Scientist: The target is a Veg family protein from Bacillota: MQENNLIQAIRSEVEQNIGRTVVVRADKGRKRIVTKEGVIENAFDDVFTVRISNSFDMERTVSYTYTDVLTSTVKLTVY

The starting nanobody, numbered sequentially along its chain, is: EVQLVESGGGVVQPGRSLRLSCAASGFTFSNYVMHWVRQAPGKGLEWIGNIYTDGSTNYNPSLKSLVTISRDDSTNTLYLQMNSLRAEDTAIYYCARGPRGPRIIGVEMDSWGKGTLVTVSS

Structure prediction before any mutation:
Amino acid sequence: MQENNLIQAIRSEVEQNIGRTVVVRADKGRKRIVTKEGVIENAFDDVFTVRISNSFDMERTVSYTYTDVLTSTVKLTVY
Amino acid sequence: EVQLVESGGGVVQPGRSLRLSCAASGFTFSNYVMHWVRQAPGKGLEWIGNIYTDGSTNYNPSLKSLVTISRDDSTNTLYLQMNSLRAEDTAIYYCARGPRGPRIIGVEMDSWGKGTLVTVSS
């Protein structure tokens, strides 16, 4: 299966869920799994952004690549 | 075991519509994200779209106006409606099982049907 076709499919999925709540599970390597809750903010050519807030009312924008979703380094569940 | 069987393909004239079916068995169909993918002769696989367990859909933007994906959980059947078919829509059409869960973004496809051939020809 062509990687470019799969990347475009992931991008299309992300684009169609902009504004939705997402739980992002990211494998940071060395057995470190980080889970964050946020809102899908924007989708760009190679990356998308999620607006993350924590229990301290701090908000920041984090970017992820579509390749990270393809390799399951980042897993997205939309609510 | 997990089986996906596509049907409804055949020879169709340009401009016509066609509905494909995918019969699922061997798993709890209603719990899975499902995909449609196609492969034209001599080309790579092209993602058409998917459907979540709640019935919401995502489409390849280049095909969005031409296709509609639906599911019937009571009959374990996935559907692809295609309209205004063109010669370039000639392909083998596959259904594929995605992840278990409500709204998981991605292109994980762990089980595939054998495909059904659609030929658009005058």

All structures and binding effects here are computed, not measured.

What happens with R103G and I105R together in the binder's CDR3?

Colleague: The modelled interface deteriorates sharply. In the parent, R103 and I105 form backbone hydrogen bonds with target strand residues V78 and L76, and I105 nestles among the target's E13, V14, N17, L76 and V78. The mutant cannot be placed reliably. Arginine may bury a charge and glycine may loosen the loop, but their effects cannot be separated.

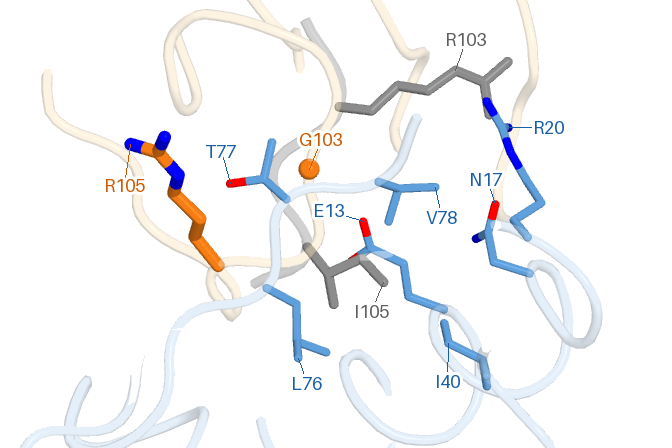
Binder mutations R103G and I105R near target E13, L76 and V78, with old side chains gray, new ones orange and target residues blue. These views use one predicted model apiece and draw its polar contacts as dashes; only those that persist from model to model count as bonds in the text.

Scientist: What about Y52K in CDR2?

Colleague: Predicted binding is reduced. The tyrosine hydrogen-bonds to E13 and N17 on the target's helix. Lysine forms a salt bridge with E13 but gives up N17, which binder I105 also stops touching. The new charge pair apparently does not repay those losses.

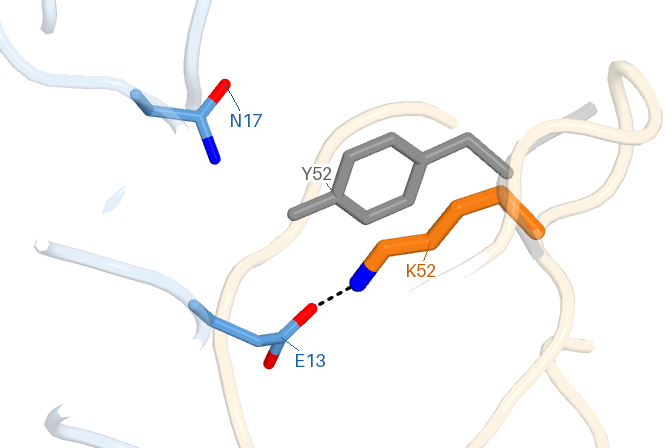
Y52K beside target E13 and N17.

Scientist: And Y52N combined with I105H?

Colleague: That pair is predicted to be strongly deleterious. No dependable binding arrangement emerges. Asparagine has less reach toward the helix than tyrosine, and histidine puts a polar ring where isoleucine meets hydrophobic target residues. Either could be responsible.

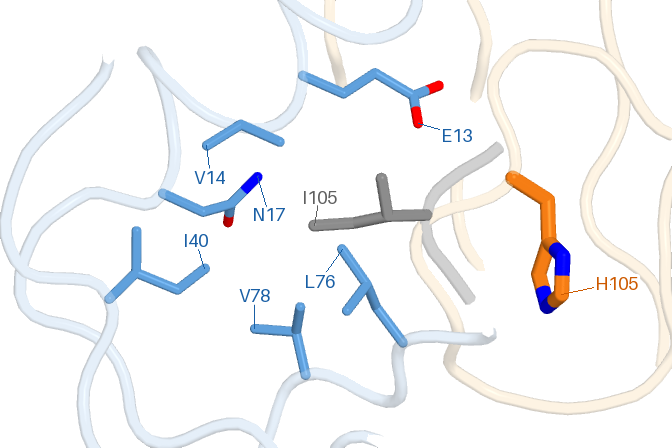
I105H among target E13, V14, L76 and V78.

Scientist: How does V107K in CDR3 fare?

Colleague: The mutant is much less likely to bind, by the model. Binder V107 rests against L6 and I10, a hydrophobic patch on the target's helix. With lysine the binder's placement becomes uncertain, plausibly because that patch offers nothing to compensate a charge.

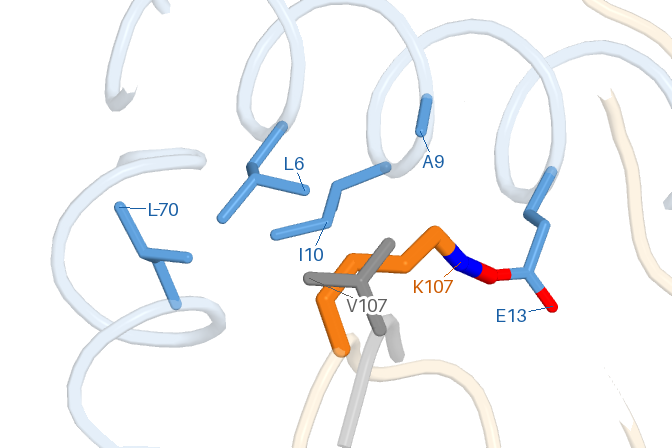
V107K with target L6, A9 and I10.

Scientist: Back in CDR2, what does N58R do?

Colleague: The modelled interaction gets far weaker. The small asparagine lies against target E13 and Q16. Arginine might seem a natural partner for E13, yet no convincing complex forms, so it may be too long for this spot.

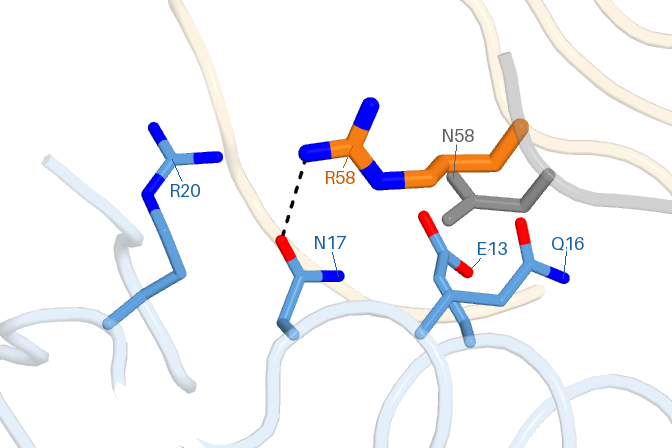
N58R near target E13, Q16, N17 and R20.

Scientist: Suppose CDR3 takes R103M and I105L.

Colleague: The modelled interface improves, and this mutant becomes the parent. Binder R103 sits close to the target's R20, another positive charge. Methionine removes that likely repulsion, keeps the backbone bond and packing with target V78, and reaches Y79. L105 retains the backbone bond to target L76 and most of isoleucine's packing, though not with N17. Elsewhere, binder D54 gains a salt bridge to R20, and binder P102 meets target T77. Neither mutation can be credited alone.

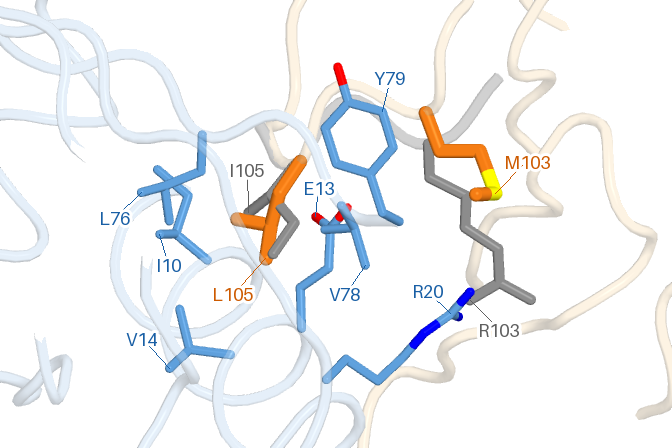
R103M and I105L with target R20, L76, V78 and Y79.

Scientist: What comes of G106A, in the same loop?

Colleague: Predicted binding is greatly reduced. The glycine backbone hydrogen-bonds to target E13, whereas alanine only grazes it. Binder Y52 gains a hydrogen bond to target N17 but loses its packing against E13, and binder M103 loses its packing against V78 and Y79. Even a methyl group seems to disturb how the loop sits.

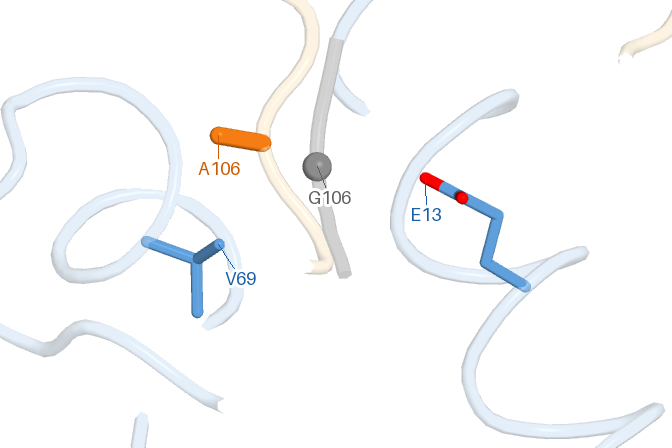
G106A with target E13 and V69.

Scientist: How about D54E with S56G in CDR2?

Colleague: Together they make the modelled interaction much weaker. In the parent, both residues hold the target's R20, D54 through a salt bridge and S56 through a hydrogen bond. Neither replacement keeps a persistent target contact. Glutamate preserves the charge but changes its reach, while glycine removes the hydroxyl, and either may matter.

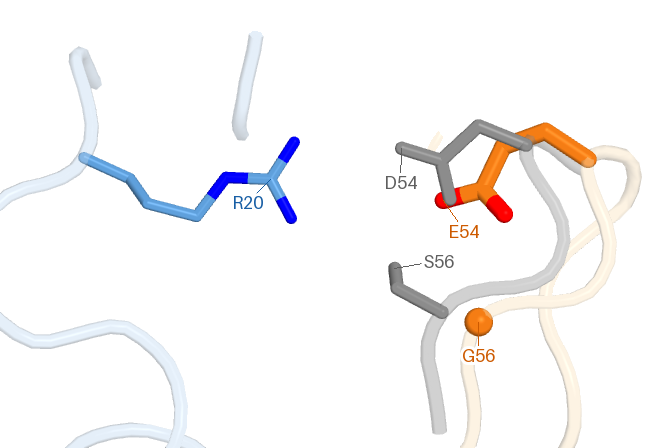
D54E and S56G with target R20.

Scientist: What is the prediction for V107D?

Colleague: It is predicted to be highly deleterious. Valine's fit against target L6 and I10 gives way to a complex with no well-defined geometry. Since lysine fares similarly, this patch probably disfavors charge of either sign.

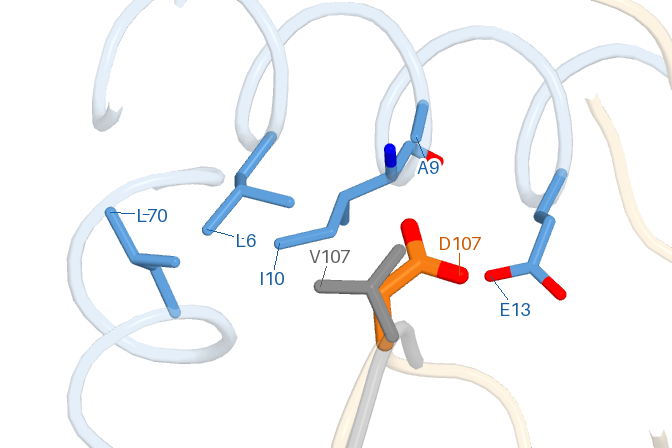
V107D near target L6, I10 and E13.

Scientist: And M103W in CDR3?

Colleague: The modelled interface deteriorates. Methionine lies against target V78 and Y79, with its backbone bonded to V78. Tryptophan loses all of this and leans on target K75 instead. The bulky ring appears to pull this part of the loop out of its pairing with the strand.

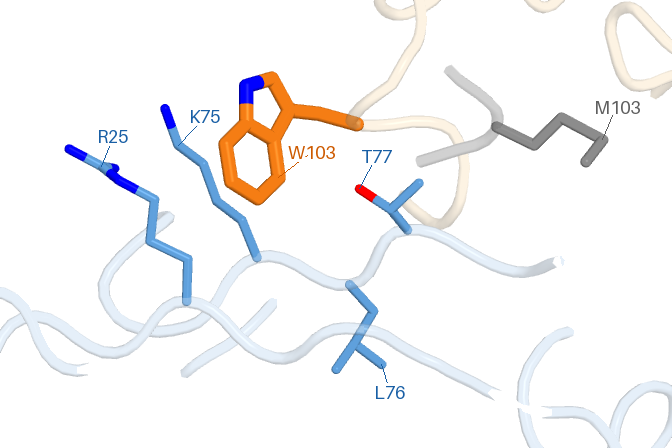
M103W near target K75, L76 and T77, with the old binder laid onto the new pose.

Scientist: Next door, what does I104S do?

Colleague: Predicted binding is essentially unchanged, and the parent keeps isoleucine. Both side chains only brush target E13, L76 and T77, which may be why a small polar residue is tolerated between two closely engaged neighbors.

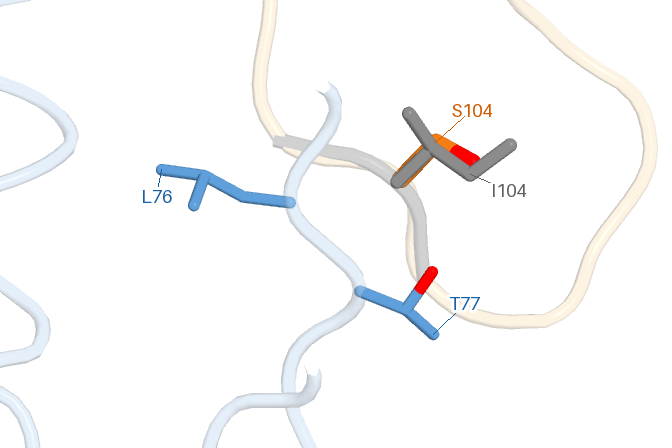
I104S beside target L76 and T77.

Scientist: What if Y52W and G106K come together?

Colleague: By the model, binding becomes far less likely. Both parent residues hydrogen-bond to target E13, and Y52 also rests against it. The mutant finds no trustworthy position on the target. The alanine result makes crowding at 106 a reasonable suspect, but tryptophan may contribute too.

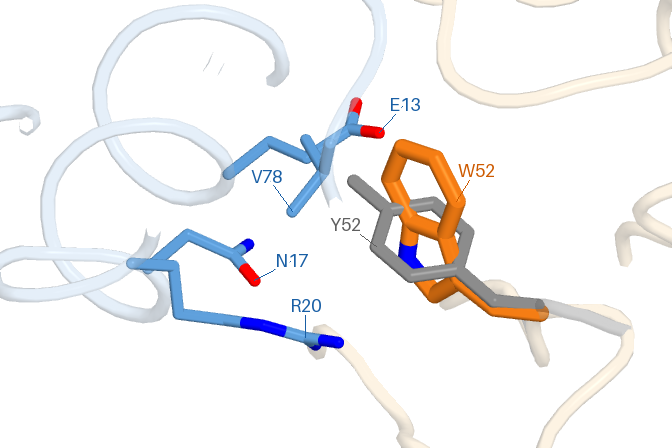
Y52W near target E13, N17, R20 and V78, with the mutant laid onto the parent's pose.

Scientist: And G106L alone?

Colleague: The modelled interface deteriorates severely. Like alanine, leucine loses the backbone bond to target E13 and hardly meets that residue. Binder V107 also comes away from target L6, and a new hydrogen bond from binder Y52 to N17 does not compensate. The loop probably needs glycine's small size or backbone freedom to approach the helix.

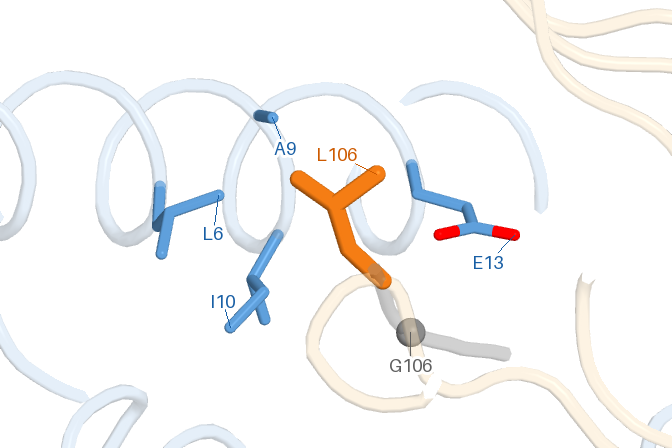
G106L with target L6, A9, I10 and E13.

Scientist: How does Y52L turn out?

Colleague: Predicted binding is improved, so Y52L joins R103M and I105L in the parent. Leucine gives up tyrosine's hydrogen bond and packing with target E13, and only skims R20 and V78. Meanwhile, the binder's framework W47 gains contact with E13, and its L105 trades target V14 for N17. Leucine's own contacts do not explain the gain. Perhaps a compact, uncharged residue lets its neighbors settle in a way that tyrosine and lysine do not.

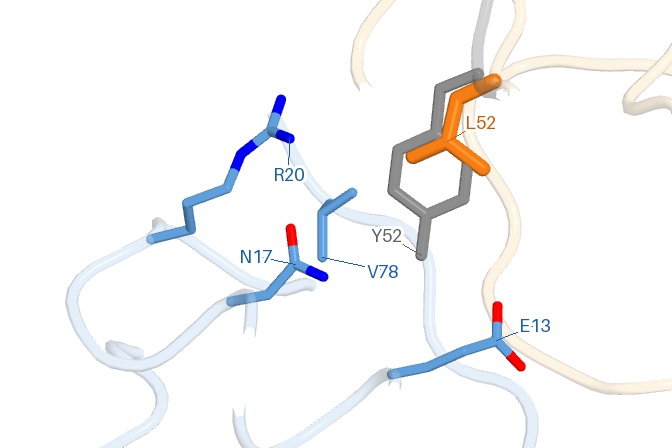
Y52L with target E13, N17, R20 and V78.

Scientist: What follows from N58D in CDR2?

Colleague: The modelled interaction gets much weaker. In this parent, N58 lies against target E13 and hydrogen-bonds to N17. Aspartate is nearly the same shape, yet leaves the binding geometry unresolved. Its side chain cannot donate a hydrogen bond and may repel E13. Taken with N58R, this suggests a preference for a small, neutral, polar residue.

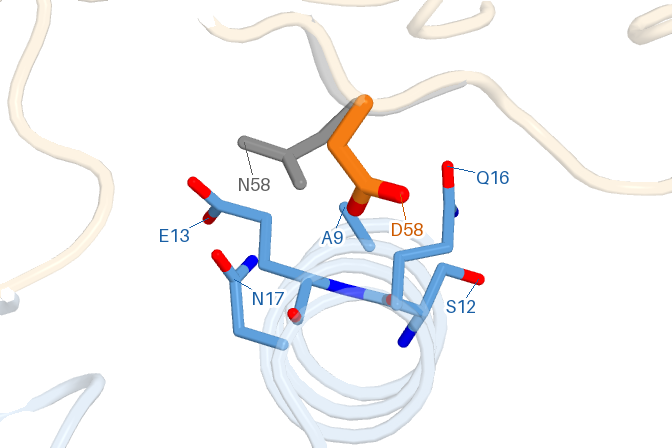
N58D near target E13, Q16 and N17, with the mutant laid onto the parent's pose.

Scientist: And S56E paired with L105F?

Colleague: Predicted binding is sharply reduced. Binder S56 hydrogen-bonds to target R20, while L105 fits between E13 and N17 on the helix and L76 and V78 on the strand. The mutant has no credible docked structure. Phenylalanine may overfill that space, or glutamate may be too long to engage R20 well.

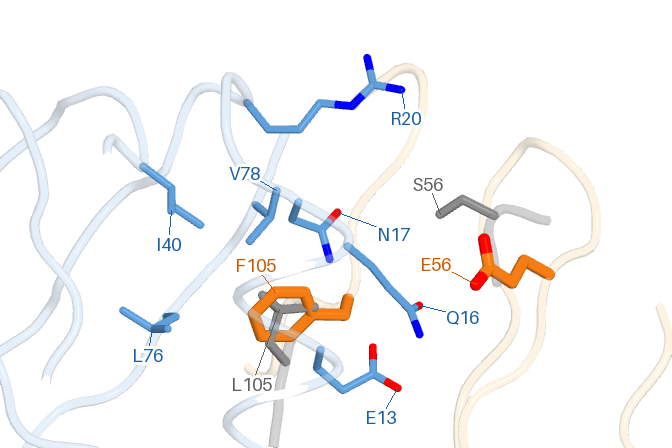
S56E and L105F with target E13, N17, R20, L76 and V78.

Scientist: Which design comes out best overall?

Colleague: The one carrying Y52L, R103M and I105L: EVQLVESGGGVVQPGRSLRLSCAASGFTFSNYVMHWVRQAPGKGLEWIGNILTDGSTNYNPSLKSLVTISRDDSTNTLYLQMNSLRAEDTAIYYCARGPRGPMILGVEMDSWGKGTLVTVSS

Its predicted binding is much improved over the start, though the modelled interface is only moderately certain.

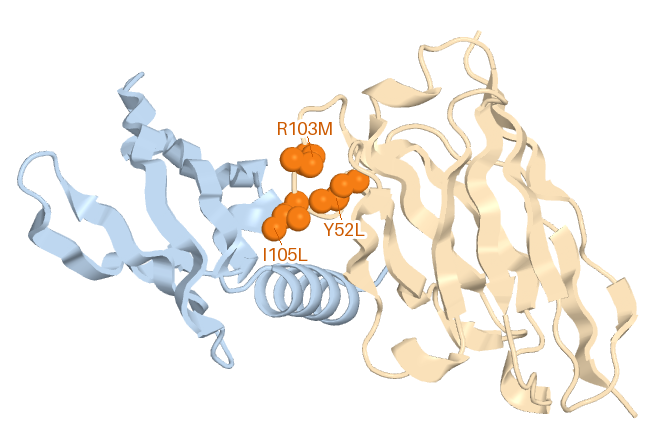
The whole final complex, with the target pale blue, the binder pale orange and the side chains changed by Y52L, R103M and I105L as orange spheres.

Scientist: So what does this target want from a binder?

Colleague: The predictions favor a CDR3 that pairs its backbone with target L76 and V78 while covering the neighboring helix. That means flexible, uncharged methionine at binder position 103, an aliphatic residue such as leucine at 105, glycine at 106 to approach target E13, and hydrophobic valine at 107 against target L6 and I10. Position 104 appears more forgiving.

In CDR2, they favor leucine at 52, D54 and S56 to hold target R20, and neutral N58 beside target E13 and N17. Binder N50 also hydrogen-bonds to E13, and framework residues including L45, W47 and P61 line the helix, though no mutant tests these.

The predictions argue against charge at 58 or 107, lysine at 52, tryptophan at 103 and added bulk at 106. Charged or aromatic residues at 105 also look risky, although that evidence comes only from double mutants.